User: How can an antibody grip a largely helical surface where greasy side chains sit among acids and bases, covering the nonpolar atoms without stranding a charge? The target is bovine LDOC1.

Target sequence: MVDELVLLLHALLMRHRALSIENSQLMEQLRLLVCERATLLRQVRPPSCPVPFPETFDGESSRLPEFIVQTASYMLVNENRFCNDAMKVAFLISLLTGEAEEWVVPYIEMDSPILGDYRAFLDKMKQCFGWDDDEEDEDEYEEDDY

Starting antibody Fv: VH: QVQLQESGPGLVKPSETLSLTCTVSGFSFTIFFWHWVRQAPGKGLEWLGVIFSDGSTDYNTPFTSRLTISVDTSKNQFSLKLSSVTAADTAVYYCARGLYLLLLHWGQGTLVTVSS VL: EIVLTQSPDFQSVTPKEKVTITCRASQSVEAQLHWYQQKPDQSPKLLIKHASTLQSGIPSRFSGSGSGTDFTLTINSLEAEDAATYYCQQGVDLPLTFGQGTKLEIK

Backbone model:
């Protein structure tokens, strides 16, 4: 019984270690890609690495992908300021102007659960501001009719 | 409509602790940042610090050893304590609600005088 | 720490004139520069957010411009009620910092 528990604990520790290493490698790859992009921009313009502060989003659908990338990259580099999903959503909301600012007001007034869930908030933004691959999401999710 | 109201003693003796409370009416605390800003008589605005609803804080460098900001979401209140005050801490103290670092709504302000 | 320098510190202005106040940041704040109005014995009030976006309820005679390090608040036709002190504030980094203020008086 003790030997079985030791073997189970060892297997769990090995899995945890492997996942931690993979997560660290993915985070490092992201950091390197951000810096590589900054380096290429330096050949055309003076670049920087840390990531520049994100631009505001006014609801124009063609700008949504760039907004998501800019904000995600900024929060990744400044992860000590964005320690939970509510802070990440608060940061996104602070950058909304125009139609996007008006769009978010009902969610704030209702204290919607998406305000504490970064992925759910992004998914709602994608739905409302016309992410270009919109038929993929609705049809595929209905197959799992839970 | 959001309303913020500062409350606390208007007179504090040197070396004692200045203690203020901001009472907030309106929306939930979930995504808002809660700031304290002060203004010495005839002077400009000085940011003191901020607290988020999860209790995490950031303080302006000169105040890190003396300043404590706290939040009680069950009472819709957040508070300021500034220890070891001197005459230089005489100011109007404002609480403010922020969308991150944008100060949307300000309280009326309360004058705190530090005098022996 | 990002230092904001306003110009001028003080200006006496005739009604209906155009007023320009500048704010210069010690490093780029992109578009995260906000303007506040503080009338005597009142708390500050947000006028302009994100350098150029007019806050709801603020008269259209107020406008803001700029990006990076150099910013301008403009009052196109000054009214008597605009006598106040104006502050710029950067919203990029902690600690939050304000300009030293620009006091406008009516002459």
């Amino acid at each position: 019984m003790v030997d079985e528990l030791v073997l189970l604990l060892h297997a769990l520790l090995m899995r945890h270690r492997a996942l931690s290493i993979e997560n660290s490698q993915l985070m490092e790859q992201l950091r390197l890609l951000v810096c590589e992009r900054a380096t290429l921009l330096r050949q055309v313009r003076p670049p920087s690495c840390p990531v520049p502060f994100p631009e505001t989003f006014d609801g124009e659908s063609s700008r949504l992908p760039e907004f998501i990338v800019q904000t995600a990259s900024y929060m990744l580099v400044n992860e000590n300021r964005f320690c939970n999903d509510a802070m990440k959503v608060a940061f996104l909301i602070s950058l909304l102007t125009g139609e996007a600012e008006e769009w978010v007001v009902p969610y704030i007034e209702m204290d919607s659960p998406i305000l504490g869930d970064y992925r759910a908030f992004l998914d709602k933004m994608k739905q409302c501001f016309g992410w270009d691959d919109d038929e993929e999401d609705e049809d595929e999710y209905e197959e799992d009719d839970y | 409509q959001v309303q913020l109201q500062e409350s606390g003693p208007g007179l504090v003796k040197p070396s004692e602790t200045l203690s203020l409370t901001c009472t907030v009416s309106g929306f939930s605390f979930t995504i808002f940042f809660w700031h304290w800003v002060r203004q010495a008589p005839g002077k400009g605005l000085e940011w003191l610090g901020v607290i988020f609803s999860d209790g995490s804080t950031d303080y302006n460098t000169p105040f890190t050893s003396r300043l404590t900001i706290s939040v009680d979401t069950s009472k819709n209140q957040f508070s300021l304590k500034l220890s070891s005050v001197t005459a230089a801490d005489t100011a109007v103290y404002y609480c403010a609600r922020g969308l991150y670092l944008l100060l949307l709504h300000w309280g009326q302000g309360t004058l705190v005088t530090v005098s022996s | 720490e990002i230092v904001l320098t306003q110009s001028p510190d003080f200006q006496s202005v005739t009604p209906k004139e155009k007023v320009t106040i500048t704010c210069r940041a010690s490093q780029s704040v992109e578009a995260q520069l906000h303007w506040y109005q503080q009338k005597p014995d009142q708390s500050p009030k947000l006028l302009i957010k994100h350098a150029s976006t007019l806050q709801s309820g603020i008269p259209s005679r107020f406008s803001g411009s700029g990006s990076g390090t150099d910013f301008t608040l403009t009052i196109n036709s000054l009214e008597a009620e605009d006598a106040a002190t104006y502050y710029c504030q950067q919203g990029v980094d902690l600690p939050l910092t304000f300009g030293q203020g620009t006091k406008l008086e009516i002459k």

Expert: It has to match both shape and chemistry. All structures here are computed, and every verdict on binding comes from a prediction, not a measurement. Binder residues are marked HC (heavy chain) or LC (light chain), and unmarked residues are the target's. Numbering runs sequentially along each chain.

User: What comes of HC serine 28 to leucine with LC lysine 49 to histidine?

Expert: A predicted loss. LC His49, in the framework, hydrogen-bonds to Glu101 where lysine makes a salt bridge, and HC Leu28 in CDR-H1 gives up a faint touch on Asp111. The missing charge may matter, though the mutations aren't separated.

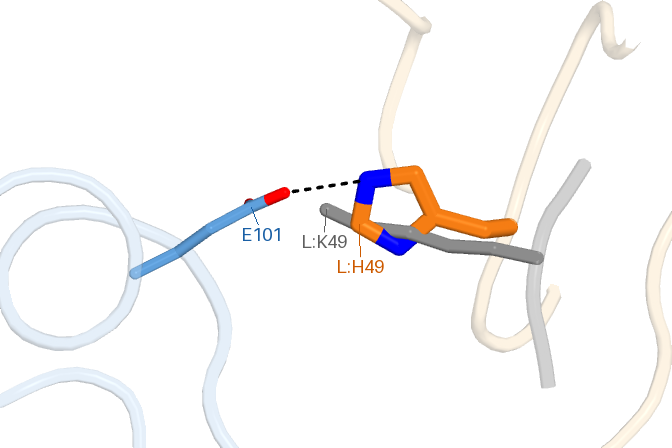
LC lysine 49 to histidine beside Glu101, with the old side chain gray, the new orange and the target blue. Dashes in these pictures mark polar contacts in a single prediction; a bond that most other predictions lack is treated as absent in the text.

User: And HC leucine 99 to tyrosine with HC tyrosine 100 to phenylalanine?

Expert: The prediction stays about level, so the start remains the running best. In CDR-H3, HC Tyr99 keeps Ile93 and Ser94 and adds Ile108, while HC Phe100 retains Phe82 and Phe91. LC Asp93 loses its salt bridge to Arg81, perhaps offsetting the extra packing.

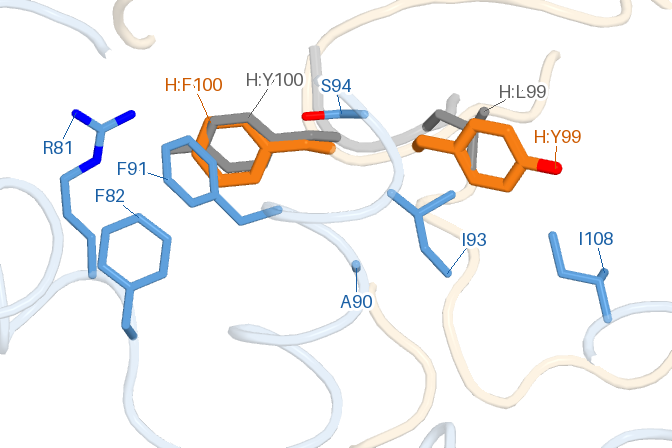
HC leucine 99 to tyrosine and tyrosine 100 to phenylalanine, among Phe82, Phe91, Ile93 and Ile108.

User: What about LC valine 92 to glutamate?

Expert: This gives a predicted loss. The CDR-L3 residue trades packing against Phe53 for a salt bridge and backbone hydrogen bond with Arg81. The binder shifts, and CDR-H2 contacts with Asn84, Ala86 and Met87 disappear, which may outweigh the new pairing.

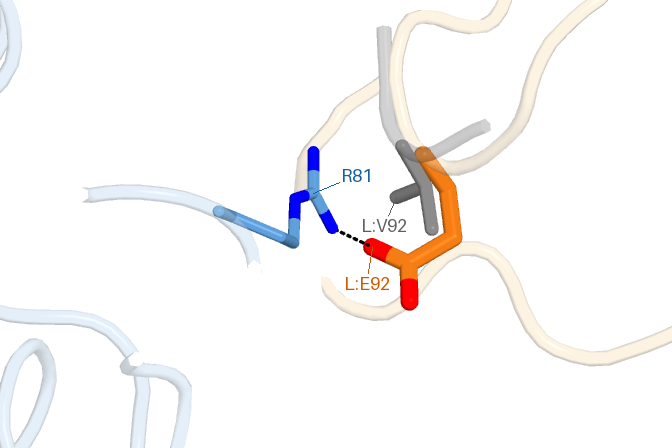
LC valine 92 to glutamate near Arg81, with the old binder laid onto the new pose.

User: LC lysine 49 to arginine?

Expert: A loss is predicted. Arginine preserves the Glu101 salt bridge and adds a hydrogen bond to the Leu96 backbone, but LC Val92 leaves Phe53. Positive charge alone seems insufficient here.

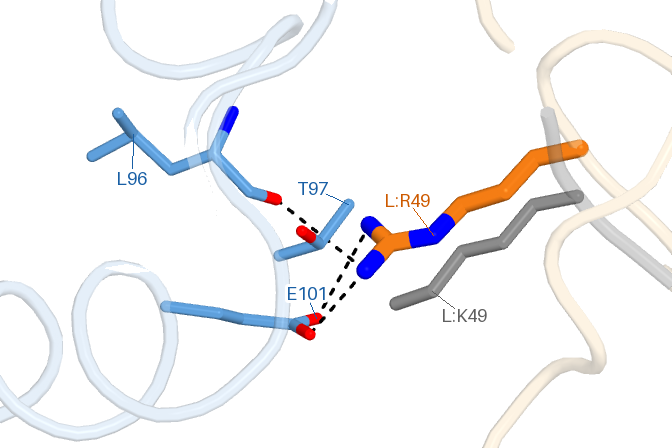
LC lysine 49 to arginine beside Leu96, Thr97 and Glu101.

User: How do HC phenylalanine 27 to lysine and LC valine 92 to phenylalanine fare?

Expert: Essentially no predicted change, and neither is kept. Each inherits its predecessor's partner: HC Lys27 lies against Glu109, and LC Phe92 against Phe53.

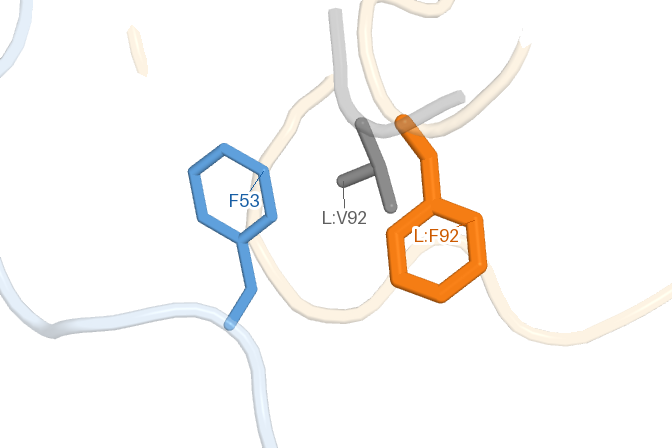
LC valine 92 to phenylalanine beside Phe53.

User: Suppose a round combines HC tyrosine 100 to phenylalanine, LC threonine 53 to alanine and LC leucine 94 to tyrosine?

Expert: That brings a predicted gain and becomes the running best. HC Phe100 adds Met87 and Ala90 to Phe82 and Phe91, suggesting that a ring without a hydroxyl suits this nonpolar patch. LC Ala53 in CDR-L2 settles against Thr97, which threonine only grazes. LC Tyr94 has no stable partner, where leucine brushes Arg81. No single mutation can claim the credit.

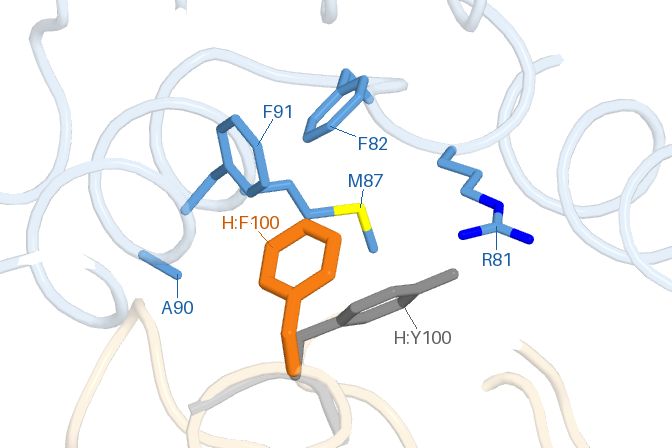
HC tyrosine 100 to phenylalanine among Phe82, Met87, Ala90 and Phe91, with the old binder laid onto the new pose.

User: What of HC isoleucine 31 to methionine with LC valine 92 to aspartate?

Expert: The pair yields a predicted loss. HC Met31 in CDR-H1 reaches Ile93 and Ile108 but releases Val89. LC Asp92 keeps a backbone hydrogen bond to Arg81 and adds bonds to Arg45, including a salt bridge. Branched isoleucine may fit better than flexible methionine, or the acid may be costly to strip of water.

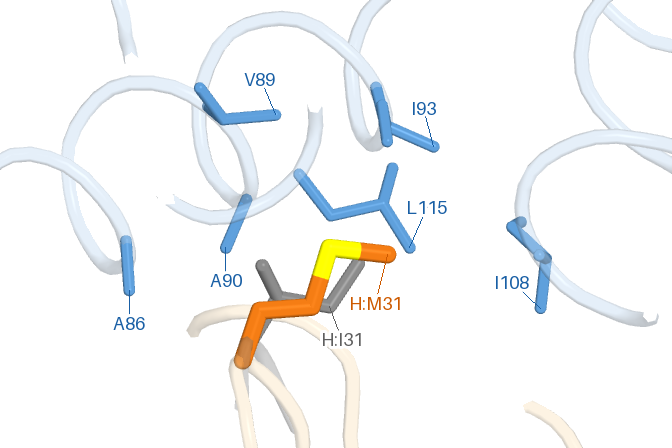
HC isoleucine 31 to methionine among Val89, Ala90, Ile93 and Ile108.

User: And HC isoleucine 31 to aspartate, HC leucine 102 to isoleucine and LC aspartate 93 to glutamate?

Expert: A predicted loss follows. HC Asp31 abandons Ala86, Val89 and Ala90 and sits near Asp111, where like charges probably repel. LC Glu93 loses the Arg81 salt bridge despite keeping its charge. HC residue 102 only skims Ser94 either way.

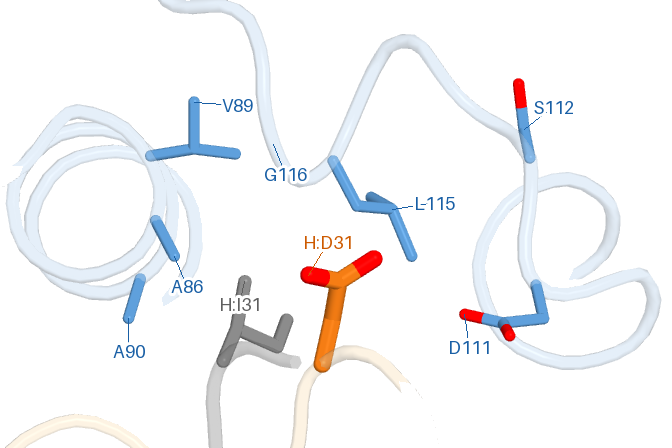
HC isoleucine 31 to aspartate near Ala86, Val89, Ala90, Asp111 and Leu115.

User: LC alanine 53 to serine with LC glutamine 55 to asparagine?

Expert: Roughly a predicted tie, so the running best stands. LC Ser53 loosens from Thr97, and the shorter LC Asn55 loses the hydrogen bond to Glu101. New CDR-H2 contacts with Arg42 and Met87 may compensate.

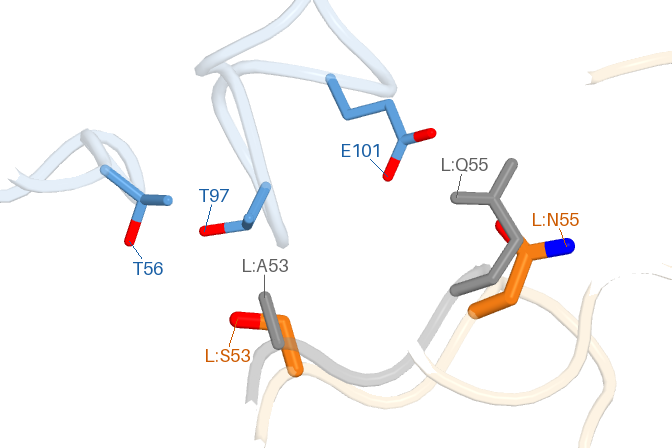
LC alanine 53 to serine and glutamine 55 to asparagine, near Thr56, Thr97 and Glu101.

User: What happens with HC serine 56 to histidine and LC serine 56 to lysine?

Expert: A gain is predicted, and both carry forward. HC His56 in CDR-H2 exchanges a hydrogen bond to Thr39 for packing against Met87. Nearby, HC Phe52 regains Ala86 and Met87, and HC Asp54 regains Asn84. LC Lys56 holds no lasting contact, where serine grazes Glu101 and Glu102, though it might attract those acids from a distance. Either mutation could contribute.

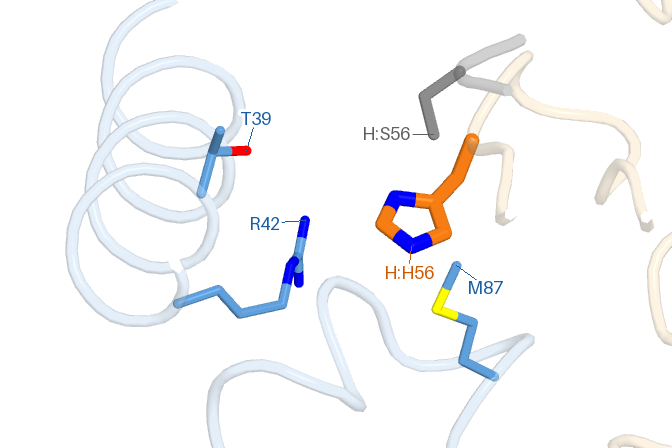
HC serine 56 to histidine near Thr39, Arg42 and Met87.

User: How about HC isoleucine 31 to leucine, HC histidine 56 to threonine and LC lysine 49 to tyrosine?

Expert: The predicted loss is large. LC Tyr49 still hydrogen-bonds to Glu101 but lacks the salt bridge and the Leu96 backbone bond. HC Leu31 trades Ala86 and Leu115 for Ile93, while HC Thr56 keeps Met87 and adds Cys35 and Thr39. CDR-H3 also loses packing on Met87 and Ala90, so both charge pairing and nonpolar fit plausibly suffer.

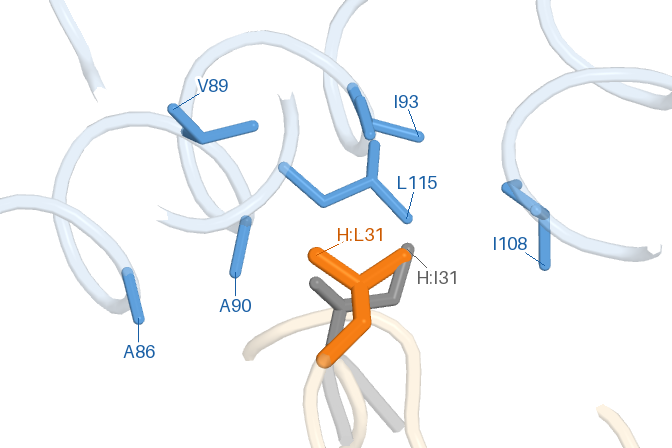
HC isoleucine 31 to leucine among Ala86, Val89, Ile93 and Leu115.

User: HC phenylalanine 29 to valine, HC threonine 30 to valine and HC leucine 99 to methionine?

Expert: Together they produce a large predicted loss. HC Met99 keeps Ile93 but drops Ala90 and Ser94. The pose shifts, and HC Ile31 leaves Val89, Ala90 and Leu115. HC positions 29 and 30 make little or no contact before or after, so any effect of theirs may come through loop shape.

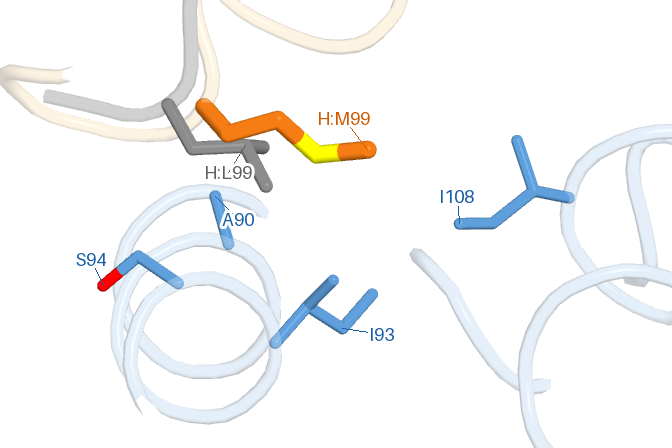
HC leucine 99 to methionine near Ala90, Ile93, Ser94 and Ile108.

User: What does LC valine 92 to phenylalanine do alone?

Expert: It gives a slight predicted gain and joins the running best. Both side chains merely brush Arg81, and LC Glu30 stops packing against Phe53. The contacts don't explain this result.

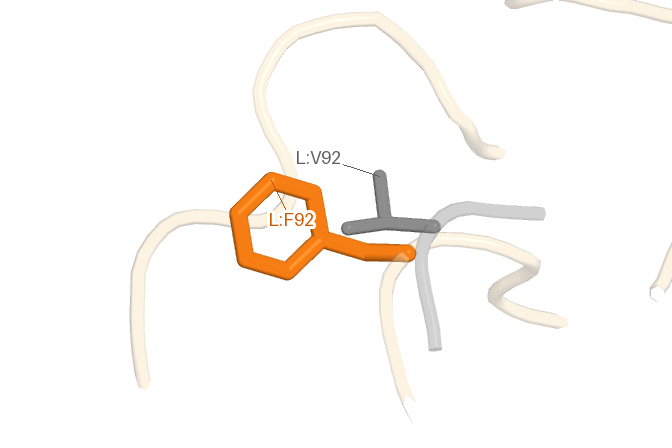
LC valine 92 to phenylalanine, with no target residue close enough to draw.

User: And HC histidine 56 to serine, HC aspartate 58 to histidine and HC phenylalanine 100 to tyrosine?

Expert: This round shows a large predicted loss. HC Ser56 scarcely reaches Met87, HC His58 forfeits a salt bridge to Arg42, and HC Tyr100 swaps Met87 and Ala90 for Phe53. Thinner cover over Met87 and the broken charge pair may both count.

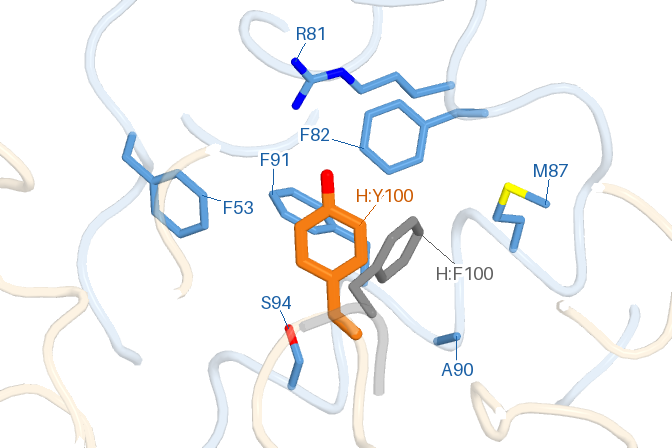
HC phenylalanine 100 to tyrosine among Phe53, Phe82, Met87, Ala90 and Phe91.

User: What about HC histidine 56 to serine with LC tyrosine 94 to leucine?

Expert: The result is a predicted loss. LC Leu94 finds Arg42 where tyrosine has no partner, but HC Ser56 again nearly lets go of Met87, and LC Lys49 loses its bond to the Leu96 backbone. That is consistent with a useful histidine ring, without isolating it.

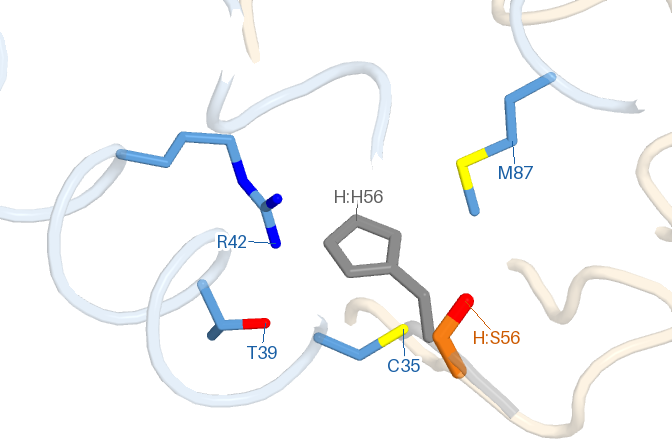
HC histidine 56 to serine near Cys35, Thr39, Arg42 and Met87.

User: HC phenylalanine 32 to tyrosine, HC histidine 56 to serine and HC leucine 99 to tyrosine?

Expert: They amount to a predicted loss. HC Tyr32 stays on Ile108, while HC Tyr99 exchanges Ala90 for Ile108. HC Ser56 only grazes Met87, and CDR-H2 loses contacts with Ala86 and Asn84. A looser hold on this stretch of the target may be responsible.

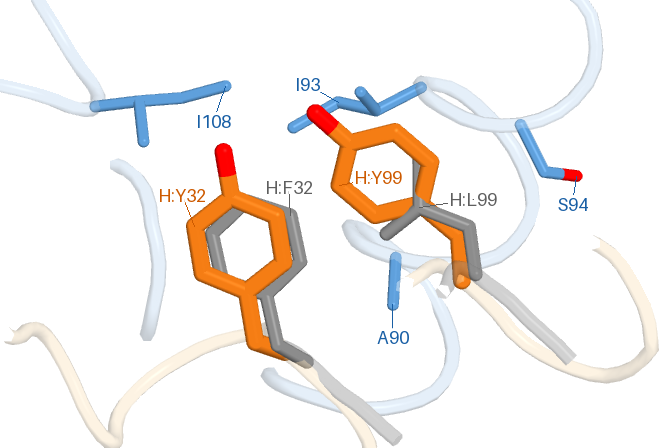
HC leucine 99 to tyrosine and phenylalanine 32 to tyrosine, near Ala90, Ile93, Ser94 and Ile108.

User: Where does that leave the design?

Expert: The overall best is: VH: QVQLQESGPGLVKPSETLSLTCTVSGFSFTIFFWHWVRQAPGKGLEWLGVIFSDGHTDYNTPFTSRLTISVDTSKNQFSLKLSSVTAADTAVYYCARGLFLLLLHWGQGTLVTVSS VL: EIVLTQSPDFQSVTPKEKVTITCRASQSVEAQLHWYQQKPDQSPKLLIKHASALQKGIPSRFSGSGSGTDFTLTINSLEAEDAATYYCQQGFDYPLTFGQGTKLEIK

It carries HC serine 56 to histidine and tyrosine 100 to phenylalanine, plus LC threonine 53 to alanine, serine 56 to lysine, valine 92 to phenylalanine and leucine 94 to tyrosine. Its predicted gain over the start is large, and its interface is modelled with confidence.

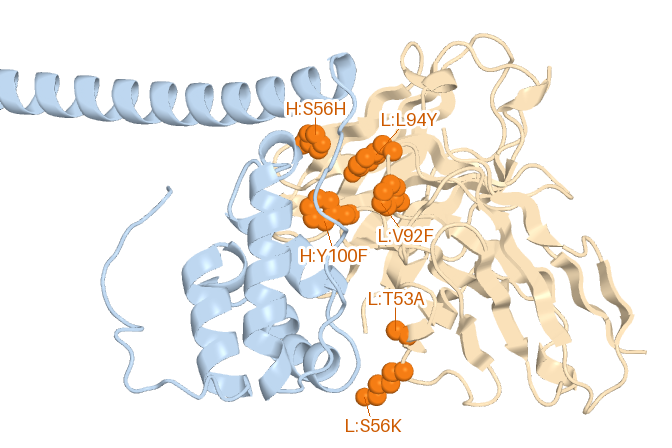
The whole final complex, target pale blue and binder pale orange, with side chains that differ from the start as orange spheres.

User: What does this target want from a binder?

Expert: The predictions favor closely fitted nonpolar side chains at the center: HC Ile31 against Ala86, Val89, Ala90, Ile108 and Leu115; HC Leu99 against Ala90, Ile93 and Ser94; and HC Phe100 against Phe82, Met87, Ala90 and Phe91. Rings flank them, with HC Phe52 and HC His56 on Met87, and HC Phe27 and HC Phe32 on Ile108.

Around that core, the favored designs pair charges: LC Lys49 with Glu101, HC Asp58 with Arg42, and LC Asp93 with Arg81. Phenylalanine is mildly preferred at LC 92.

The predictions argue against an acid at LC 92 or HC 31, and against replacing LC Lys49, HC Ile31 or HC His56, although much of that evidence comes from combined mutations. Above all, they discourage adding a contact at the edge at the expense of packing around Met87 and Ala90.